# Antibody Fv variants against an Actinomycetes SH3 domain-containing protein

The target was an SH3 domain-containing protein from Actinomycetes.

Target sequence: MRALAAKLTLATVSVALLGGPAHAQVGRDAAGVPGRFVADTEIVAAPGGAVVGMGRNGQRVTINCQAADRNWWHLNAPEAAGWVWQPGQVLREYGTPEPRIC

Starting Fv, numbered sequentially along each chain: VH: EVQLVQSGAEVKKPGESLKISCKGSGYTITDLSVGWVRQMPGKGLEWMGIIMVSFGITRYSPSFQGQVTISADKSITTAYLQWSSLKASDTAMYYCARFALLSYGTAPDLWGQGTLVTVSS VL: DIVMTQTPLSSPVTLGQPASISCRSSQSFDDPLYLGLISWLQQRPGQPPRLLIYELSKRYSGVPDRFSGSGAGTDFTLKISRVEAEDVGVYYCMQKLKGTITFGGGTKVEIK

A model of the two together, with the target as the first chain:
Amino acid sequence: MRALAAKLTLATVSVALLGGPAHAQVGRDAAGVPGRFVADTEIVAAPGGAVVGMGRNGQRVTINCQAADRNWWHLNAPEAAGWVWQPGQVLREYGTPEPRIC
Amino acid sequence: EVQLVQSGAEVKKPGESLKISCKGSGYTITDLSVGWVRQMPGKGLEWMGIIMVSFGITRYSPSFQGQVTISADKSITTAYLQWSSLKASDTAMYYCARFALLSYGTAPDLWGQGTLVTVSS
Amino acid sequence: DIVMTQTPLSSPVTLGQPASISCRSSQSFDDPLYLGLISWLQQRPGQPPRLLIYELSKRYSGVPDRFSGSGAGTDFTLKISRVEAEDVGVYYCMQKLKGTITFGGGTKVEIK
């Protein structure tokens, strides 16, 4: 078992991962798309699922990715990370790309 | 080609119930969000609400919350608008529209032909 | 609720002349994020509405380049550079503020 270097400096996760530090594929850090809530919005654990938190009108967020149907955006908000049904609830900032499919 | 086909014109009396439909055809429903719009005779457009057909999740305009029920049957790609008790003031043309993600937001890029509802004694 | 006020209510125009339709919101759009909230619809006589302009100024597929949208803050404009007979109808601005949709009251364009 490797201790410090491969894990602490190079983002190796225990067993979930098959190798060494080259998984800086996170490293280009396909940062999400910046956006903002434009209404108070329920955040759900999965598309159509249970509420896990609220986004508040005006809060800036990072939109991580979207579902294949393009109706659900996965985002991190102060109260929770989860999914929102985006029509009219969350907007991405002008000039930013469409969120990638998850 | 993708179309929204609405149910036919209705003539009803005050107090009767009614359910009208908006069916998507020529397309798979998996990404369909349907909005409903009222147009009273000689008047402009009024937003009523929207439904994500796949999940049956709705958002209502404050003016229509509690006044109508918006629902869907995803197995037949159909959205519904219904009243439990019609009033004469419900006489109007009712349109459905698909809200599609075009770039930064959604817009109603496909419209049904309209359903005329007449409520009179 | 958010109010959209359109002027004029009626715009009789000579064929080939320009028309200009204004839409004013009761709340300011002082953030570029809100550009995606502004659309314009056309409703020809006896027909359902159709999308003309989205994201403030982008023409929808098949819309002639004589139509243009612009604006900022609370004030938005649809212009038709040269009105044609097929442009007769009612025009509505539409915006999505605070998670709901509102329409302007409509502007009728007609040939005089």
């Amino acid at each position: 078992m490797r201790a410090l270097a491969a894990k602490l400096t190079l983002a190796t996760v225990s067993v979930a991962l098959l190798g060494g530090p080259a998984h800086a594929q996170v490293g280009r850090d396909a940062a999400g798309v910046p956006g903002r809530f434009v209404a108070d919005t329920e955040i759900v654990a999965a598309p159509g699922g249970a509420v896990v938190g609220m986004g508040r009108n005006g809060q800036r967020v990072t939109i991580n990715c979207q579902a294949a149907d393009r109706n659900w955006w996965h985002l991190n908000a102060p109260e929770a990370a989860g999914w929102v049904w985006q029509p009219g609830q969350v907007l991405r900032e002008y000039g930013t790309p469409e969120p990638r499919i998850c | 080609e993708v179309q929204l086909v609405q149910s036919g014109a209705e003539v009803k009396k005050p107090g009767e119930s009614l359910k009208i439909s908006c069916k998507g055809s020529g397309y798979t429903i998996t990404d369909l969000s349907v909005g409903w719009v009222r147009q009273m005779p000689g008047k402009g457009l009024e937003w009523m609400g929207i439904i994500m057909v796949s999940f049956g999740i709705t958002r209502y305009s404050p003016s229509f919350q509690g006044q109508v029920t918006i629902s869907a049957d995803k197995s037949i790609t159909t959205a519904y608008l219904q009243w439990s008790s019609l009033k004469a003031s419900d006489t109007a043309m009712y349109y459905c529209a698909r809200f599609a993600l075009l770039s930064y937001g959604t817009a109603p890029d496909l419209w049904g032909q309209g359903t005329l509802v007449t409520v009179s004694s | 609720d958010i109010v959209m006020t359109q002027t004029p209510l009626s715009s009789p125009v000579t064929l080939g002349q320009p028309a200009s339709i204004s839409c004013r919101s009761s709340q300011s759009f002082d953030d570029p994020l809100y550009l995606g909230l502004i659309s314009w619809l056309q409703q020809r006589p006896g027909q359902p509405p159709r999308l003309l302009i989205y994201e403030l100024s982008k023409r929808y597929s098949g819309v002639p380049d004589r139509f243009s949208g612009s604006g900022a803050g609370t004030d938005f404009t649809l212009k038709i550079s040269r009105v044609e007979a097929e442009d007769v109808g009612v025009y509505y601005c539409m915006q999505k503020l605070k998670g709901t949709i509102t329409f302007g009251g409509g502007t009728k364009v007609e040939i005089k």

All structures here were predicted, and every outcome came from scoring those models, not from measurement.

## Around target Trp72, Trp85 and Arg92

The first round combined heavy-chain Met52→Phe + light-chain Leu33→Pro. The methionine had rested against target Asn71, Trp72 and Trp85, and the leucine against target Arg36, Leu91, Arg92 and Glu93. The pair scored below the starting parent. No reliable complex emerged, and neither mutation could be blamed alone.

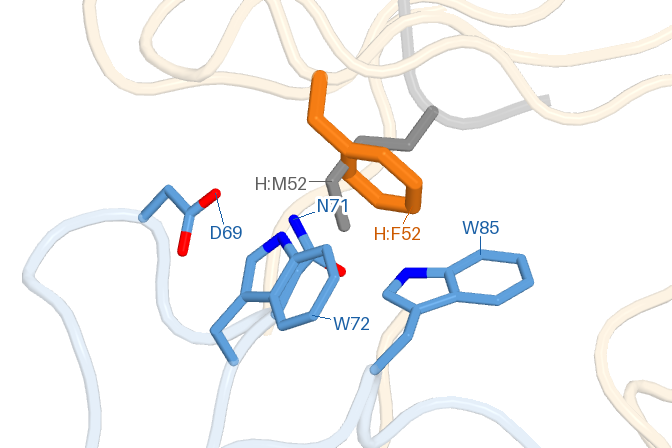
Heavy-chain Met52→Phe, with the old side chain gray, the new one orange, and target Asn71, Trp72 and Trp85 blue. Each close-up shows one of several predicted models, with close polar atoms joined by dashes; some don't hold up in repeat predictions, and the text doesn't count them.

Heavy-chain Ser33→Ala + Ile57→Arg changed a serine that grazed target Asn71, Trp85 and Pro87 and an isoleucine lying against target Trp72 and Trp85. Predicted affinity was lower. The Fv could not be placed with confidence, so any cost of putting charge beside the tryptophans remained a guess.

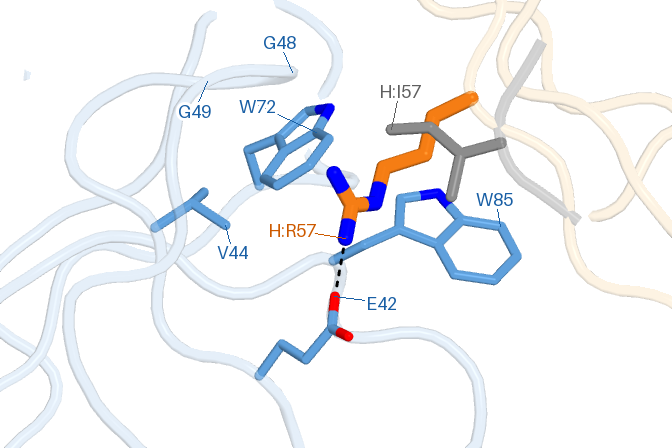
Heavy-chain Ile57→Arg near target Gly48, Trp72 and Trp85.

Heavy-chain Met52→Trp, on its own, revisited the contact with target Asn71, Trp72 and Trp85. It was predicted to weaken binding and left the pose uncertain. Together with the phenylalanine variant, this suggested too little room for an aromatic ring.

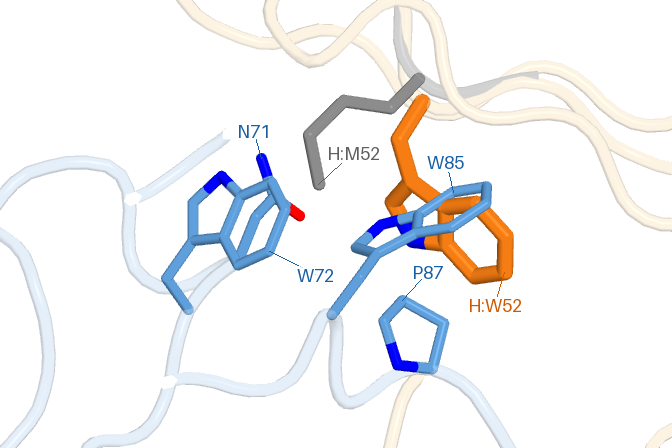
Heavy-chain Met52→Trp, laid onto the parent's pose beside target Asn71, Trp72 and Trp85.

Next came heavy-chain Arg59→Lys + Thr106→Arg. Arg59 had hydrogen-bonded to the backbone of target Trp85 and Pro87 and leaned on Trp85 and Gln89, while Thr106 touched target Pro87. The variant was inferior by the score, with no dependable pose. Lysine may have failed to reproduce arginine's hydrogen bonds, or the new arginine may have been crowded.

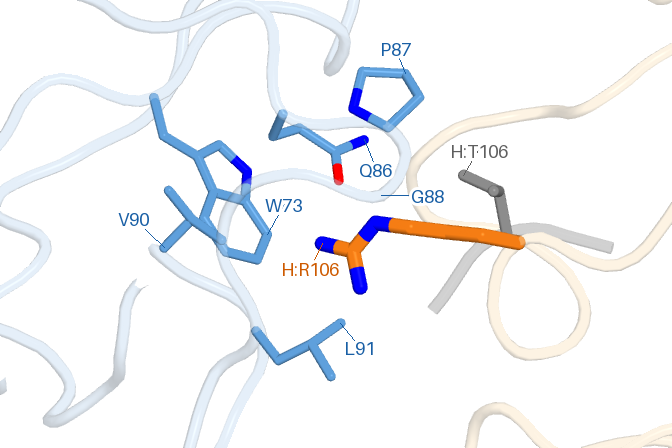
Heavy-chain Thr106→Arg, overlaid on the parent's pose near target Gln86, Pro87 and Gly88.

Heavy-chain Ile51→Trp + Ser103→Tyr replaced an isoleucine that skimmed target Trp85 and a serine whose backbone hydrogen-bonded to target Arg92. This was a poorer predicted binder, so the starting design remained the parent. The model was too uncertain to show whether either large ring was responsible.

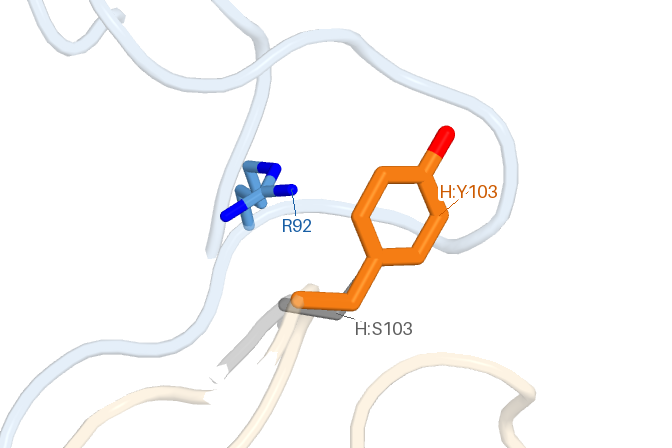
Heavy-chain Ser103→Tyr, superimposed on the parent's pose beside target Arg92.

## Around target Val38 and Tyr94

Light-chain Gly36→Leu added a side chain at a CDR-L1 position with no steady target contact. Predicted affinity was much higher, and the variant became the parent. The leucine itself only brushed target Tyr94. Elsewhere, light-chain Leu37 reached target Val38 and heavy-chain Leu101 reached target Arg70, although heavy-chain Arg59 lost its bond to target Pro87. Replacing a flexible glycine may have steadied the loop, since the direct contact seemed too slight to explain the gain.

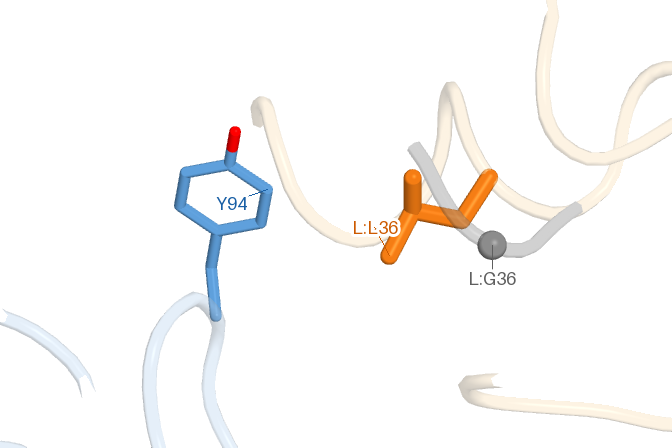
Light-chain Gly36→Leu beside target Tyr94.

The following round paired heavy-chain Tyr104→Gln + light-chain Leu97→Ile. The tyrosine had lain against target Arg92 and Tyr94 and hydrogen-bonded to the Gly95 backbone, and the leucine had contacted target Val38. The variant scored below its parent. Gln104 touched target Arg92 and bonded to its backbone but lost Tyr94 and Gly95, while Ile97 scarcely reached target Val38. These losses apparently outweighed a new hydrogen bond from light-chain Tyr34 to target Asn57.

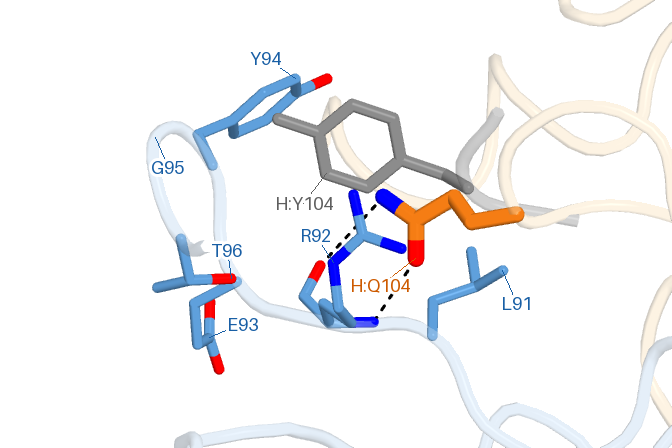
Heavy-chain Tyr104→Gln with target Arg92, Tyr94 and Gly95.

Light-chain Tyr34→Asp removed a ring that sat against target Val38. It was predicted to weaken binding greatly. No trustworthy pose resulted, but a short, charged carboxylate was probably a poor partner for the nonpolar valine.

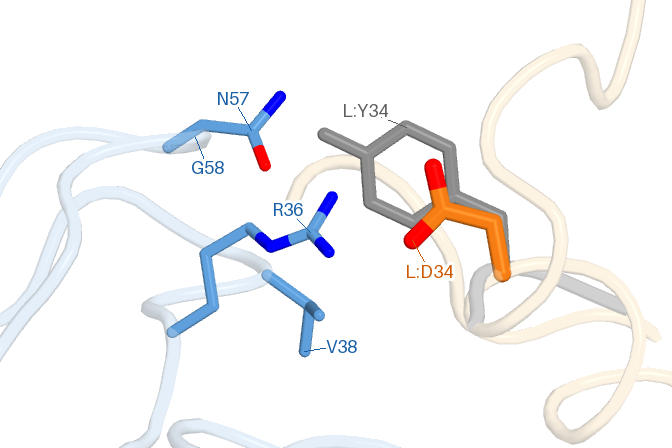
Light-chain Tyr34→Asp, laid onto the parent's pose near target Arg36, Val38 and Asn57.

## CDR-H3 at target Arg70

In heavy-chain Leu101→Ile + light-chain Lys96→Gly, the leucine had contacted target Arg70 and the lysine had just grazed target Gly88. The pair was superior by the score and was carried forward. Ile101 touched target Arg70, Asn71 and Pro87, while Gly96 stayed marginal. Heavy-chain Arg59 regained its bond to target Pro87, and heavy-chain Ile50 came off target Trp85. Either the altered packing or a freer CDR-L3 could have helped.

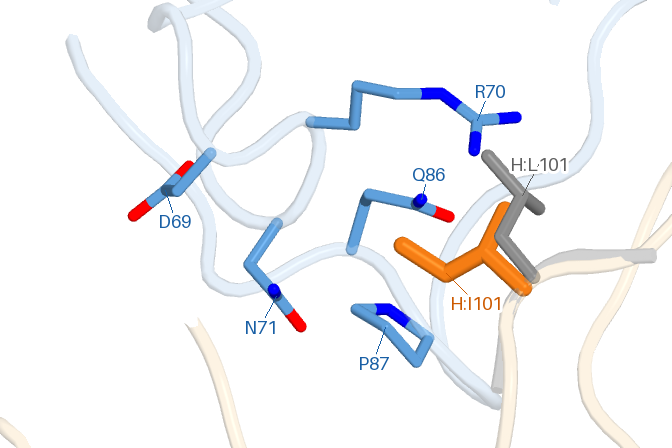
Heavy-chain Leu101→Ile near target Arg70, Asn71 and Pro87, with the old binder laid onto the new pose.

Heavy-chain Ile101→Leu + Ser103→Gly then exchanged that isoleucine, on target Arg70, Asn71 and Pro87, and the serine bonded to target Arg92. Predicted affinity was lower. Leu101 met target Arg70, Trp73 and Glu98, and Gly103 kept the backbone bond. The contacts did not explain the drop, though glycine may have loosened CDR-H3.

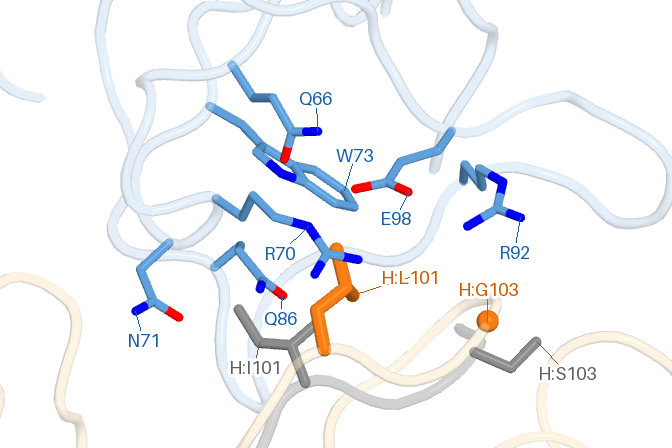
Heavy-chain Ile101→Leu + Ser103→Gly with target Arg70, Trp73, Arg92 and Glu98.

## CDR-L1 at target Leu91

Light-chain Leu37→Val shortened a side chain spanning target Val38 and Leu91. The result scored far below the parent. Valine lost Val38 and hardly reached Leu91, suggesting that this hydrophobic patch needed leucine's length.

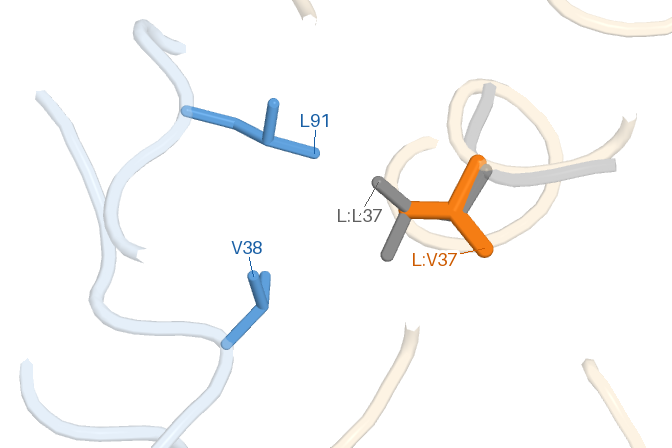
Light-chain Leu37→Val with target Val38 and Leu91.

Next door, light-chain Leu36→Val trimmed a residue that by now rested on target Tyr94. It gave a poorer predicted binder. Valine touched both target Leu91 and Tyr94, but light-chain Leu37 lost target Val38, and heavy-chain Ile101 traded target Arg70 and Asn71 for Gln86. The cost may therefore have been indirect.

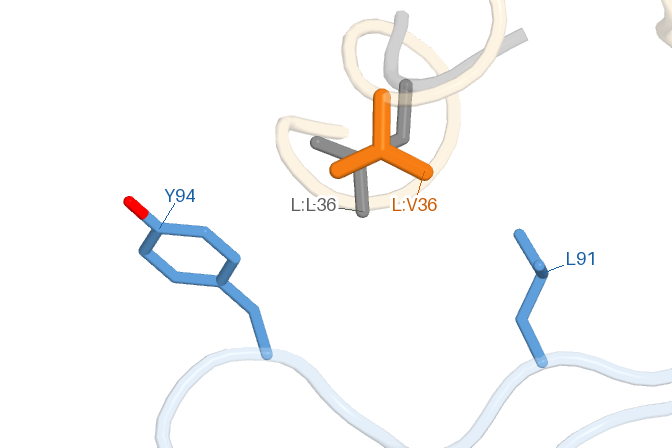
Light-chain Leu36→Val with target Leu91 and Tyr94.

## Across the target's aromatic patches

Heavy-chain Ile57→Ser + Thr106→Phe altered the isoleucine on target Trp72 and Trp85 and the threonine on target Pro87. Predicted affinity was essentially unchanged, and the parent was kept. Ser57 retained only target Trp85, whereas Phe106 covered target Pro87 and Gly88, so a loss and a gain may have cancelled.

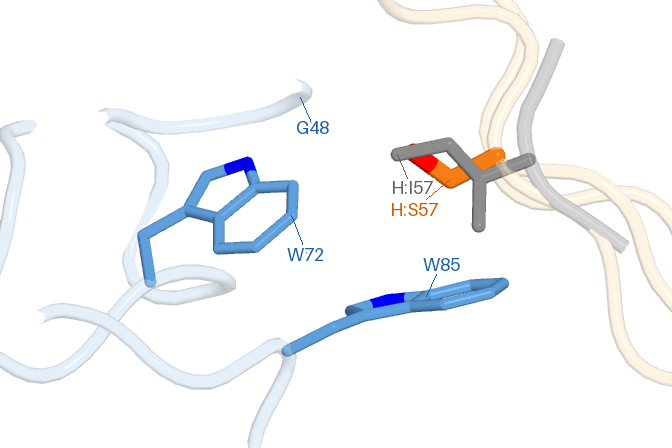
Heavy-chain Ile57→Ser near target Gly48, Trp72 and Trp85.

Heavy-chain Asp31→Ser + Met52→Asp replaced an aspartate touching target Asp69 and the methionine against target Asn71, Trp72 and Trp85. The pair scored about level with the parent and was not retained. Ser31 kept the contact with target Asp69, while Asp52 hydrogen-bonded to target Trp72 and stayed against Trp85. That bond perhaps compensated for lost packing.

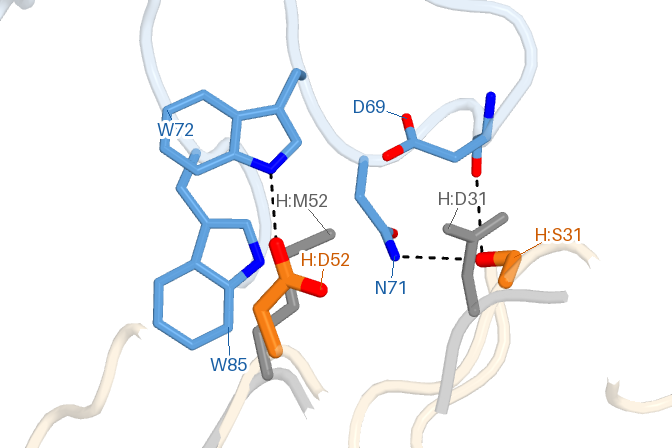
Heavy-chain Asp31→Ser + Met52→Asp with target Asp69, Asn71, Trp72 and Trp85.

Heavy-chain Phe55→Val + Tyr104→Asp exchanged two aromatics, the first on target Pro47, Gly48 and Trp72, the second engaging target Arg92, Tyr94 and Gly95. The variant was markedly inferior by the score. Val55 lost target Pro47, and Asp104 made only a salt bridge to target Arg92. The charge pair apparently could not replace the rings' broader contacts.

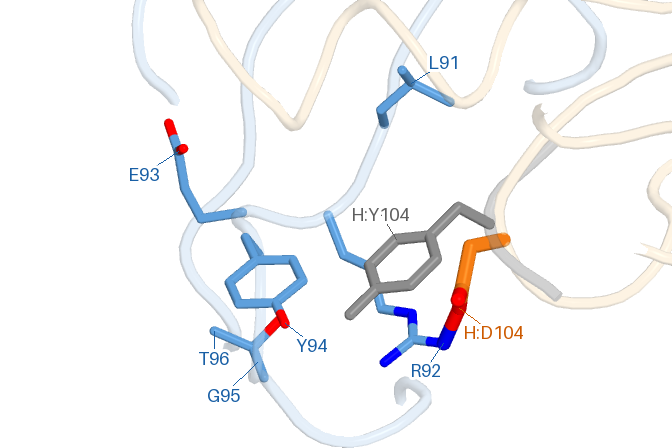
Heavy-chain Tyr104→Asp with target Arg92, Tyr94 and Gly95.

Heavy-chain Tyr104→Ile + light-chain Leu33→His changed the same tyrosine along with a leucine then touching target Arg36, Leu91, Glu93 and Tyr94. Predicted affinity was far lower. Without a credible pose the cause stayed unresolved, though every variant lacking either residue had scored below its parent.

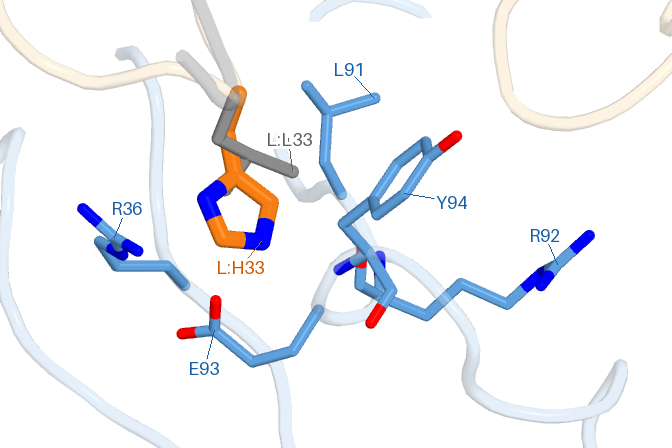
Light-chain Leu33→His, overlaid on the parent's pose near target Arg36, Leu91, Glu93 and Tyr94.

Heavy-chain Ser33→Thr added a methyl group at the fringe of target Asn71 and Trp85. The score hardly moved, and the parent stayed. Threonine made the same glancing contacts, so the methyl seemed to add little.

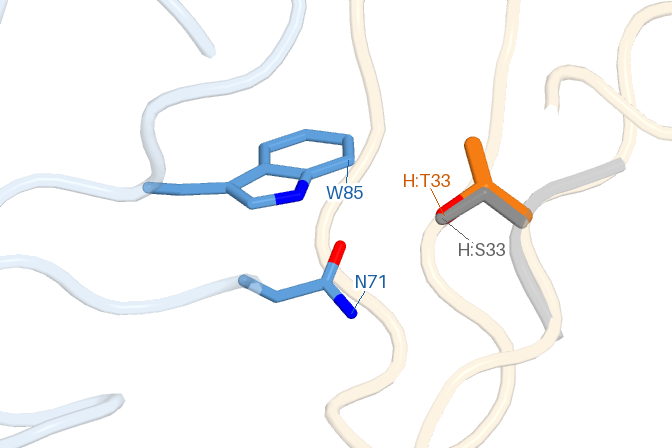
Heavy-chain Ser33→Thr beside target Asn71 and Trp85.

Heavy-chain Met52→Asp + Ile101→Leu changed the methionine on target Asn71, Trp72 and Trp85 and the isoleucine on target Arg70, Asn71 and Pro87. The combination was predicted to strengthen binding and was kept. Asp52 again hydrogen-bonded to target Trp72 and touched Trp85. Leu101 lay against target Arg70 and Trp73, its backbone bonding to Arg70. Heavy-chain Ser33 gained hydrogen bonds to target Asn71 and Trp85, and heavy-chain Ile50 returned to Trp85, though heavy-chain Arg59 lost its bond there. Neither mutation had produced a gain with its earlier partner, so their value probably depended on context.

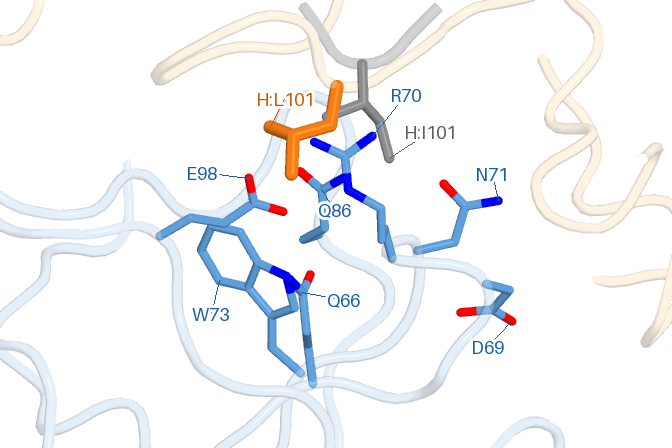
Heavy-chain Ile101→Leu with target Arg70, Asn71 and Trp73.

## The whole interface

That last variant was the best overall, scoring far above the start with a confidently modelled interface. It carried heavy-chain Met52→Asp and light-chain Gly36→Leu + Lys96→Gly, with heavy-chain Leu101 restored.

Final Fv: VH: EVQLVQSGAEVKKPGESLKISCKGSGYTITDLSVGWVRQMPGKGLEWMGIIDVSFGITRYSPSFQGQVTISADKSITTAYLQWSSLKASDTAMYYCARFALLSYGTAPDLWGQGTLVTVSS VL: DIVMTQTPLSSPVTLGQPASISCRSSQSFDDPLYLLLISWLQQRPGQPPRLLIYELSKRYSGVPDRFSGSGAGTDFTLKISRVEAEDVGVYYCMQGLKGTITFGGGTKVEIK

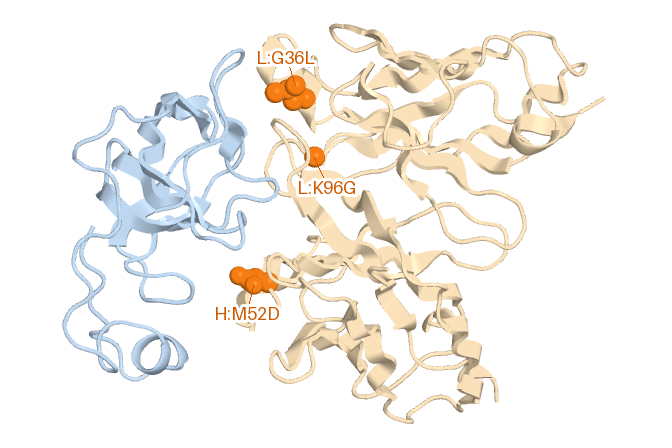
The final complex, with the target pale blue, the binder pale orange and side chains differing from the start as orange spheres.

The predictions favored a hydrophobic CDR-L1 over target Val38, Leu91 and Tyr94. Single mutations supported light-chain Tyr34, Leu36 and Leu37, and argued against aspartate at the first or shorter side chains at the other two.

On the heavy chain, where the evidence came mostly from paired mutations, they favored aromatic Tyr104 along target Arg92 to Gly95 and an aliphatic residue at 101 against target Arg70. Around target Trp72 and Trp85, the preferred model combined packing from heavy-chain Ile50, Phe55, Ile57 and Arg59 with hydrogen bonds from small, polar Ser33 and Asp52. The predictions disfavored designs that put an aromatic ring at heavy-chain 52 or gave up heavy-chain Tyr104, even in exchange for a salt bridge.